Designing a minibinder against the sulfur carrier subunit of molybdopterin synthase

The target is the sulfur carrier subunit of molybdopterin synthase from Betaproteobacteria, a small protein that supplies sulfur for molybdenum cofactor synthesis. Its site is a face of strands and adjoining loops, with hydrophobic side chains bordered by charged ones. The structures and effects on binding described here are computed, so they are plausible estimates and have not been measured.

Target sequence: MHIQVKFFASLREKLGVSQMSLDLPHEVKTIGDLRLELAKYSPGWDEIFAPQQNMRAAQHQVMVESTTLLEDGAEIAFFPPVTGG

Starting binder, 94 residues: MKKKELRQELENFAAKLIIKLWDDVKSIEEAKDFIKEFLEQIPFFVEPFKGLNSLYKELAERSEKIDDGDDLEELKDELEEFIMRFFDIADEVQ

Computed backbone of the complex, before any changes:
């Protein structure tokens, strides 16, 4: 499965990248699975993509949940969690 | 009308705008055009999301100060932060 992932706002700054092209193993099926793969990508990313971080995701510009299935060729956008007031 | 559906519409709008901002806006002139289109669409959401009136006014006032000599990347960062506030406003509807 081939996807494009984009990172916005403070997430882009924290990661040091704005986008990635990924070839995912067949076992990776959901947005949540994708987050687990991204958590392994670089030091410090495990905390950023941790499940307790209320991060928002969109697939093809439509907001989705962690249980949503990835589509082959999808554009996935991640937005940082709300940091509270 | 269900609040969850309205919240998702606002969030989808915000996501689309942020992506378009970074994909399509490549000059100060295009940023000005982007803001005009953005401001024209906000009133559609204003009645169900009362916090958007304040955001609209702030964005309109900010847009009046855009100068052709401004740094484009810094301006896009500012516009993105305005759009990110839509997510905060959507969360408050819960």
């Amino acid at each position: 499965m081939h996807i494009q992932v984009k990172f916005f706002a403070s997430l882009r700054e924290k990661l040091g990248v704005s986008q990635m092209s990924l070839d995912l193993p067949h076992e990776v099926k959901t947005i949540g699975d994708l987050r687990l793969e991204l958590a392994k990508y670089s030091p410090g990313w495990d905390e950023i993509f941790a499940p307790q971080q209320n991060m928002r995701a969109a697939q093809h510009q439509v907001m989705v949940e962690s249980t949503t299935l990835l589509e082959d060729g999808a554009e996935i956008a991640f937005f940082p969690p709300v940091t509270g007031g | 009308m269900k609040k969850k559906e309205l919240r998702q519409e606002l969030e989808n709008f915000a996501a689309k705008l942020i992506i378009k901002l970074w994909d399509d806006v490549k000059s100060i002139e295009e940023a000005k055009d982007f803001i005009k289109e953005f401001l024209e669409q906000i009133p559609f959401f204003v009645e169900p999301f009362k916090g958007l009136n304040s955001l609209y006014k702030e964005l309109a006032e900010r847009s009046e100060k855009i100068d052709d000599g401004d740094d484009l990347e810094e301006l896009k960062d500012e516009l993105e932060e305005f759009i990110m506030r839509f997510f905060d406003i959507a969360d408050e509807v819960q």

The binder initially lays helix 1 and helix 4 across the target's Phe8, Met63 and Phe79, and forms salt bridges with the target's Lys6, Arg12 and Arg56. Each round alters the best design so far. Changed residues always belong to the binder, and the partners they touch belong to the target.

1. In Phe13Leu + Ile18Ala + Trp22Arg, all on helix 1, Phe13 has no steady partner, Ile18 rests on Phe8 and Phe79, and Trp22 lies against Phe8 and Arg12. The variant is predicted to bind more tightly and is carried forward. Ala18 keeps both aromatic partners, Arg22 touches Phe8 despite the like charge of nearby Arg12, and the binder's Lys16 gains Gln61. Less bulk may let the helix settle better, though no single change can be credited.

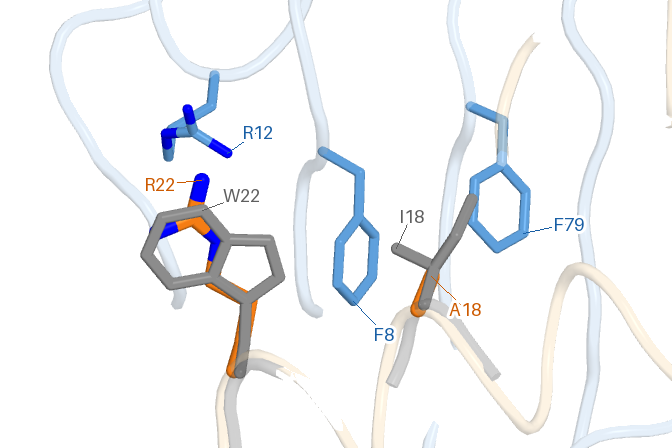
Trp22Arg and Ile18Ala near the target's Phe8, Arg12 and Phe79, with old side chains gray, new ones orange and target residues blue. Only one of the repeated predictions is pictured each time, with dashes for its possible hydrogen bonds; the discussion ignores those that don't recur across predictions.

2. Glu80Asp + Asp91Asn alters two acids on helix 4. Glu80 touches Phe8 and Ala9, hydrogen-bonds to the Ala9 backbone and pairs with Arg12, while Asp91 pairs with Arg56. The combination is expected to reduce affinity and is dropped. Asp80 retains only its salt bridge, probably being too short for the other contacts. Asn91 touches Val82, and Arg56 loses its bridges to both binder positions 11 and 91.

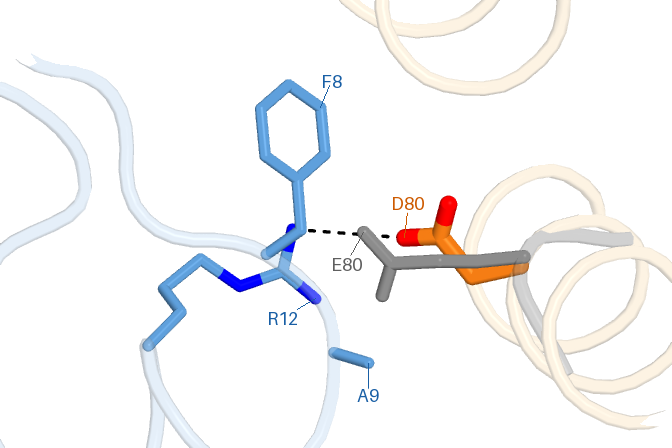
Glu80Asp beside the target's Phe8, Ala9 and Arg12.

3. Ile19Phe replaces a helix 1 side chain lying against Phe8, Gln61 and Glu75. It is predicted to destabilize the complex and is not kept. The ring reaches Lys6 and Ala77 but leaves Phe8, and the binder's Lys16 loses Gln61. A large, flat side chain may fit poorly here despite its new partners.

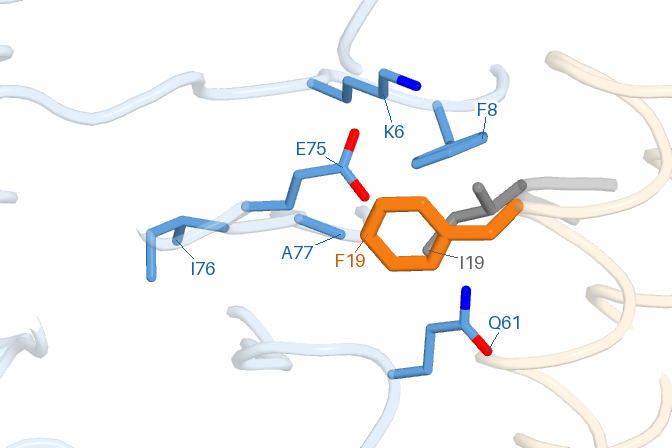
Ile19Phe among the target's Lys6, Phe8, Gln61, Glu75 and Ala77.

4. Arg22Gln + Phe87Glu changes an arginine touching Phe8 and a helix 4 ring resting on Arg56, Met63 and Phe79. Weaker binding is predicted, so the pair is discarded. Gln22 keeps Phe8, whereas Glu87 bridges to Arg56 but gives up Met63 and Phe79. Lost hydrophobic packing is a plausible cause, although the changes are not separated.

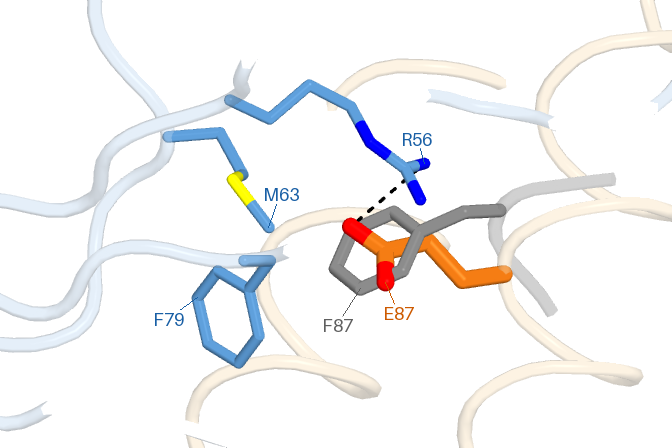
Phe87Glu near the target's Arg56, Met63 and Phe79.

5. Glu80Asn puts a short, neutral amide in place of the acid that engages Phe8, Ala9 and Arg12. This change is expected to reduce affinity sharply and is set aside. Asn80 only grazes Phe8, with neither the salt bridge nor the backbone hydrogen bond. Together with round 2, this suggests that both charge and reach matter.

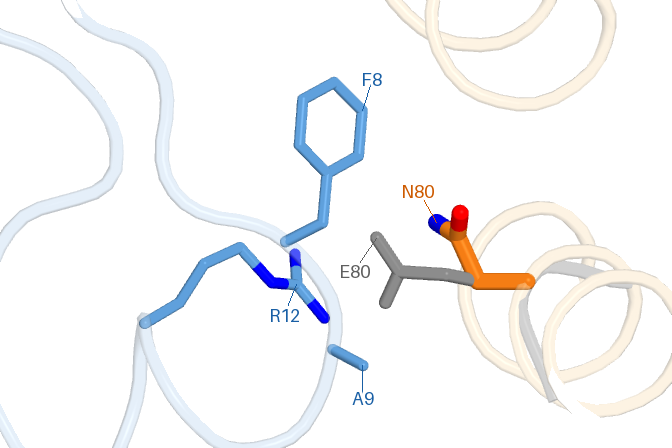
Glu80Asn beside the target's Phe8, Ala9 and Arg12.

6. Glu11Asp + Met84Asn shortens the helix 1 acid paired with Arg56 and replaces the helix 4 methionine covering Ala9 and Phe79. The complex is predicted to be less stable, and neither change is retained. Asp11 touches Met63 without a salt bridge, and Asn84 meets Ala9 and Pro80 but not Phe79. A short polar group probably covers this nonpolar patch poorly, though either change could be responsible.

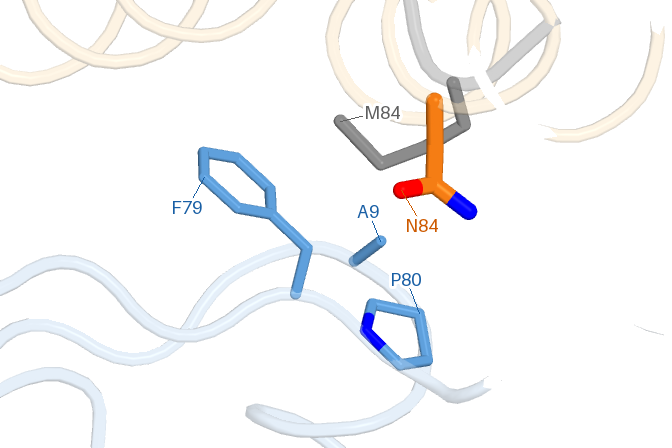
Met84Asn near the target's Ala9, Phe79 and Pro80.

7. Arg22Leu removes the positive charge that sits on Phe8 close to Arg12. Predicted affinity is essentially unchanged, and Arg22 stays. Leu22 contacts Lys6 and Phe8, so relieving the apparent repulsion does not seem to be enough for a gain.

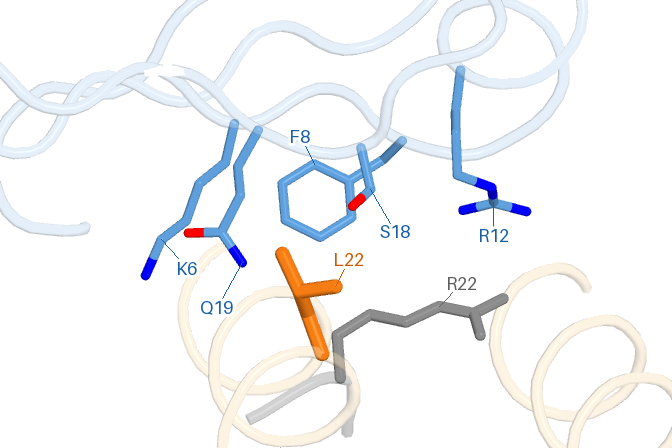
Arg22Leu near the target's Lys6, Phe8, Arg12 and Ser18.

8. Phe87Tyr adds a hydroxyl to the ring that meets Arg56, Met63 and Phe79. The variant is predicted to bind more weakly and is dropped. Tyr87 keeps the same partners, so the contacts do not explain the loss. The hydroxyl may be costly to accommodate.

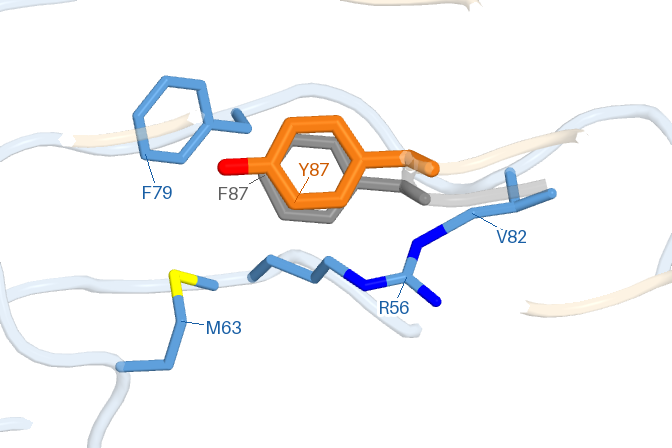
Phe87Tyr among the target's Arg56, Met63, Phe79 and Val82.

9. Asn12Val + Phe87Ile replaces that same ring, along with a helix 1 asparagine that touches Val62 and hydrogen-bonds to the Met63 backbone. A large loss of affinity is expected, and the pair is rejected. No reliable bound arrangement emerges, so new contacts cannot be assigned. Valine's side chain cannot make the hydrogen bond, but this round alone cannot apportion the loss.

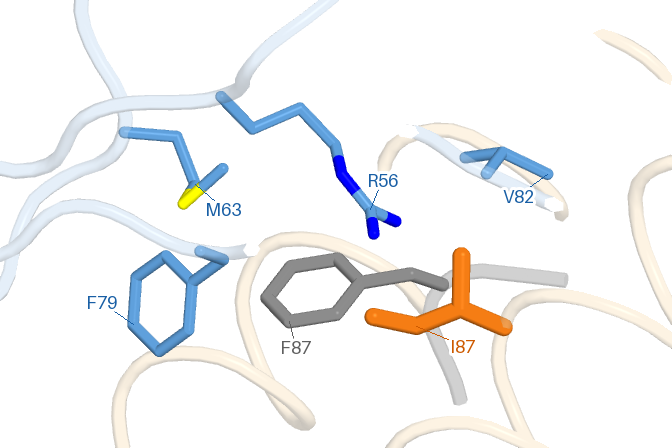
Phe87Ile near the target's Arg56, Met63, Phe79 and Val82.

10. Asn12Phe + Ala15Leu + Glu80Ser changes the asparagine bonded to Met63, a helix 1 alanine facing Phe79, and the glutamate engaging Phe8, Ala9 and Arg12. The set is predicted to destabilize the complex severely and is abandoned. The binder's placement becomes uncertain. Losing polar anchors on both helices could account for this, and Leu15 may add crowding.

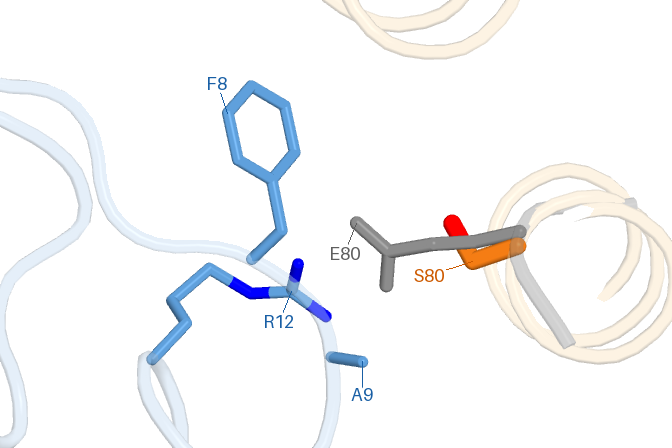
Glu80Ser, laid onto the earlier design's pose, beside the target's Phe8, Ala9 and Arg12.

11. Glu11Leu + Asp91Ala removes both acids that pair with Arg56. These changes are expected to enhance affinity, and the variant becomes the best design so far. Leu11 settles on Met63, as does the binder's Ala15, while Ala91 scarcely reaches Arg56. Nonpolar cover of Met63 may be worth more than salt bridges that compete with water.

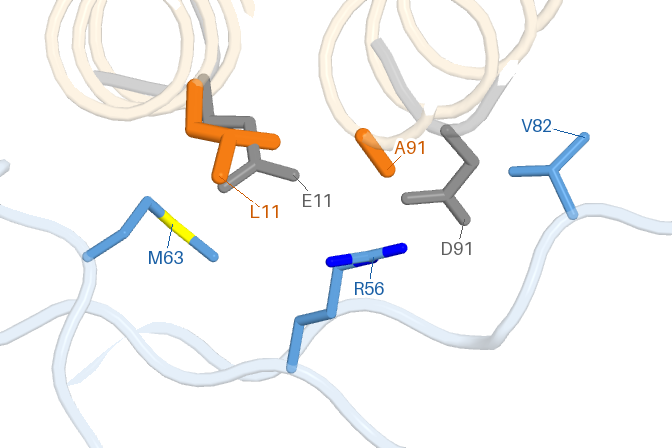
Glu11Leu and Asp91Ala near the target's Arg56, Met63 and Val82.

12. Ala15Gly + Ala18Asp + Ile19Leu alters the middle of helix 1. Ala15 touches Met63 and Phe79, Ala18 touches Phe8 and Phe79, and Ile19 meets Phe8, Gln61, Glu75 and Ala77. Much weaker binding is predicted, and the set is discarded. The binder cannot be placed with confidence. An acid facing aromatic rings and a helix-loosening glycine are both plausible causes.

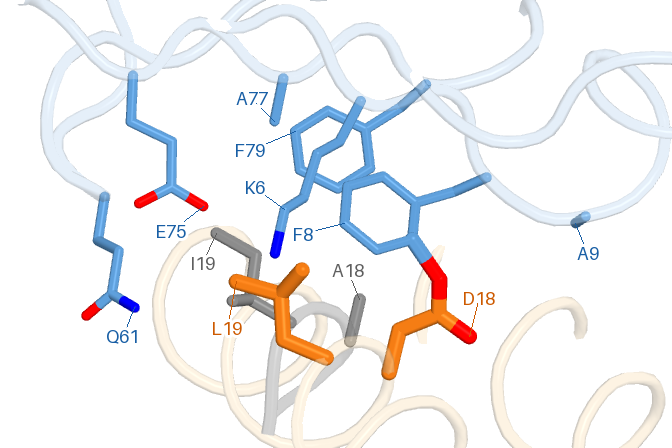
Ile19Leu and Ala18Asp near the target's Phe8, Gln61, Glu75, Ala77 and Phe79.

13. Leu11Phe + Ala18Ile enlarges the side chain on Met63 and restores the original isoleucine over Phe8 and Phe79. The pair is expected to reduce affinity greatly and is not kept. Phe11 adds Arg56, Ile18 has the same partners as alanine, and the binder's Ile19 loses Ala77. These modest shifts hardly explain so large a loss, though extra bulk at either position might unseat the helix.

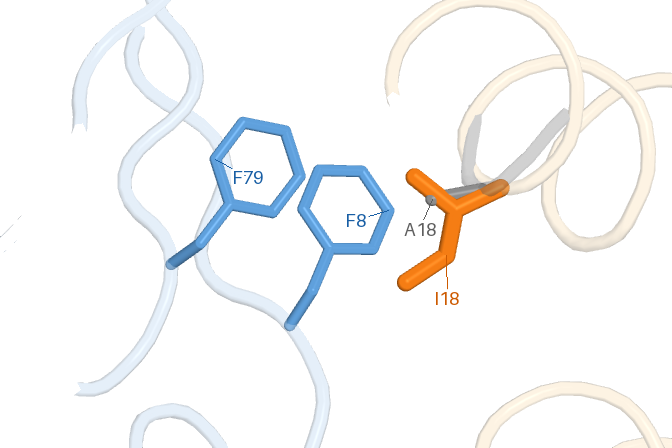
Ala18Ile against the target's Phe8 and Phe79.

14. Phe87Ile, now on its own, replaces the ring on Arg56, Met63 and Phe79. It is predicted to stabilize the complex and is carried forward. Ile87 keeps Met63 and Phe79 while leaving Arg56, and the binder's Ala15 gains Gln61. A compact hydrophobe apparently fits better. This points to Asn12Val as the likely problem in round 9, although the surrounding sequence now differs.

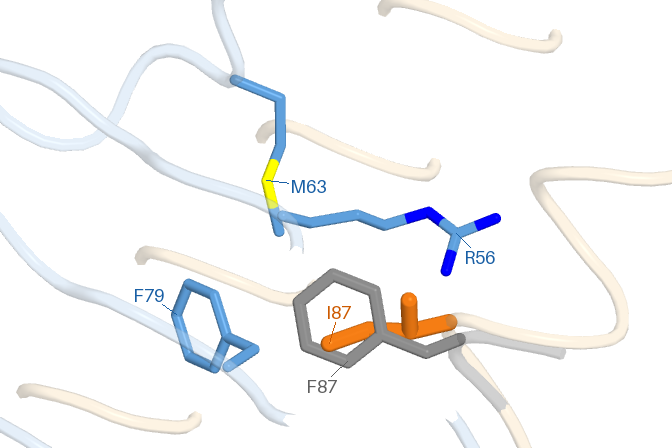
Phe87Ile beside the target's Arg56, Met63 and Phe79.

15. Ile19Val + Glu29Lys + Glu30Gln trims the side chain touching Phe8, Gln61 and Glu75, and changes two helix 2 acids with no steady partner. The variant is predicted to bind about equally well and is not adopted. Val19 retains only Gln61, and positions 29 and 30 stay clear of the target. The smaller side chain seems tolerable, unless the distant changes offset a loss.

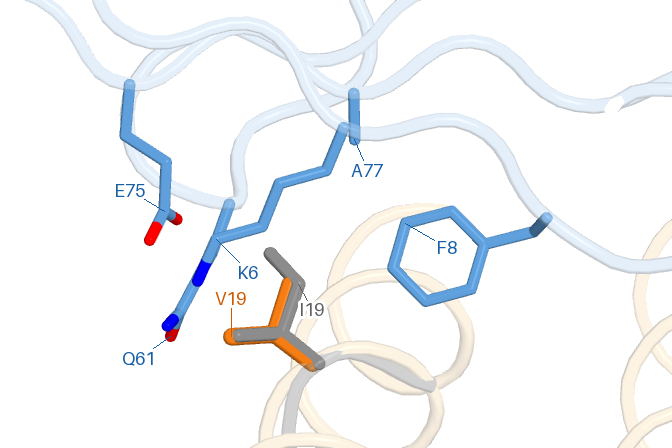
Ile19Val among the target's Lys6, Phe8, Gln61, Glu75 and Ala77.

16. Arg22Met + Asp88Asn + Ala90Gly changes the arginine on Phe8 near Arg12, a helix 4 acid touching Val82, and an alanine with no steady partner. Tighter binding is predicted, and all three changes are kept. Met22 spans Lys6, Phe8 and Ser18, Asn88 stays on Val82, and Gly90 has no lasting contact. Methionine's flexible reach may help, but its contribution is not isolated.

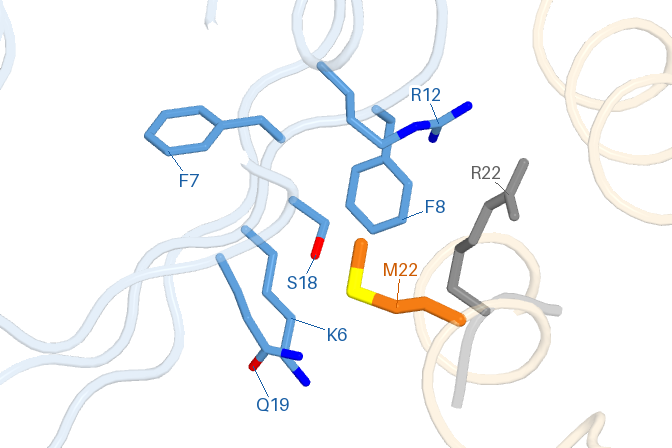
Arg22Met near the target's Lys6, Phe8, Arg12 and Ser18.

The design from round 16 is the best overall. It has a confidently modelled interface and is predicted to bind far more tightly than the start. Relative to that start, it carries Glu11Leu + Phe13Leu + Ile18Ala + Trp22Met + Phe87Ile + Asp88Asn + Ala90Gly + Asp91Ala.

Final sequence: MKKKELRQELLNLAAKLAIKLMDDVKSIEEAKDFIKEFLEQIPFFVEPFKGLNSLYKELAERSEKIDDGDDLEELKDELEEFIMRFINIGAEVQ

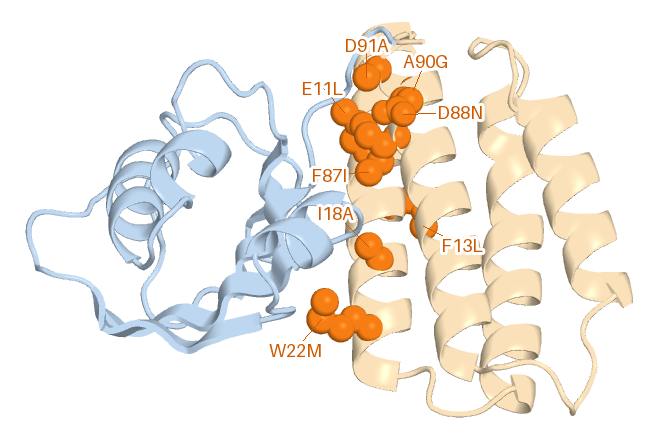
The final complex, with the target pale blue, the binder pale orange and side chains that differ from the start as orange spheres.

The predictions favor close, modestly sized nonpolar cover of the target's Phe8, Met63 and Phe79. On the binder, this means leucine at 11, alanine at 15 and 18, isoleucine or perhaps valine at 19, methionine at 84 and isoleucine at 87. Position 22 is more permissive, with methionine in the best design. Several of these preferences rest on combined changes.

Around this core, the predictions favor keeping the binder's Glu80, whose length and charge serve both the Ala9 backbone and Arg12, and probably Asn12, which bonds to the Met63 backbone. The binder's Gln8, Asp23 and Asp77 also hold the Met63 backbone, Lys6 and Arg12 respectively, but were never varied. Salt bridges to the target's Arg56 appear dispensable. The changes to avoid are shortening or neutralizing Glu80, placing an aromatic ring at 19 or tyrosine at 87 and, less certainly, adding bulk at 11, 15 or 18 or putting polar groups at 18, 84 or 87.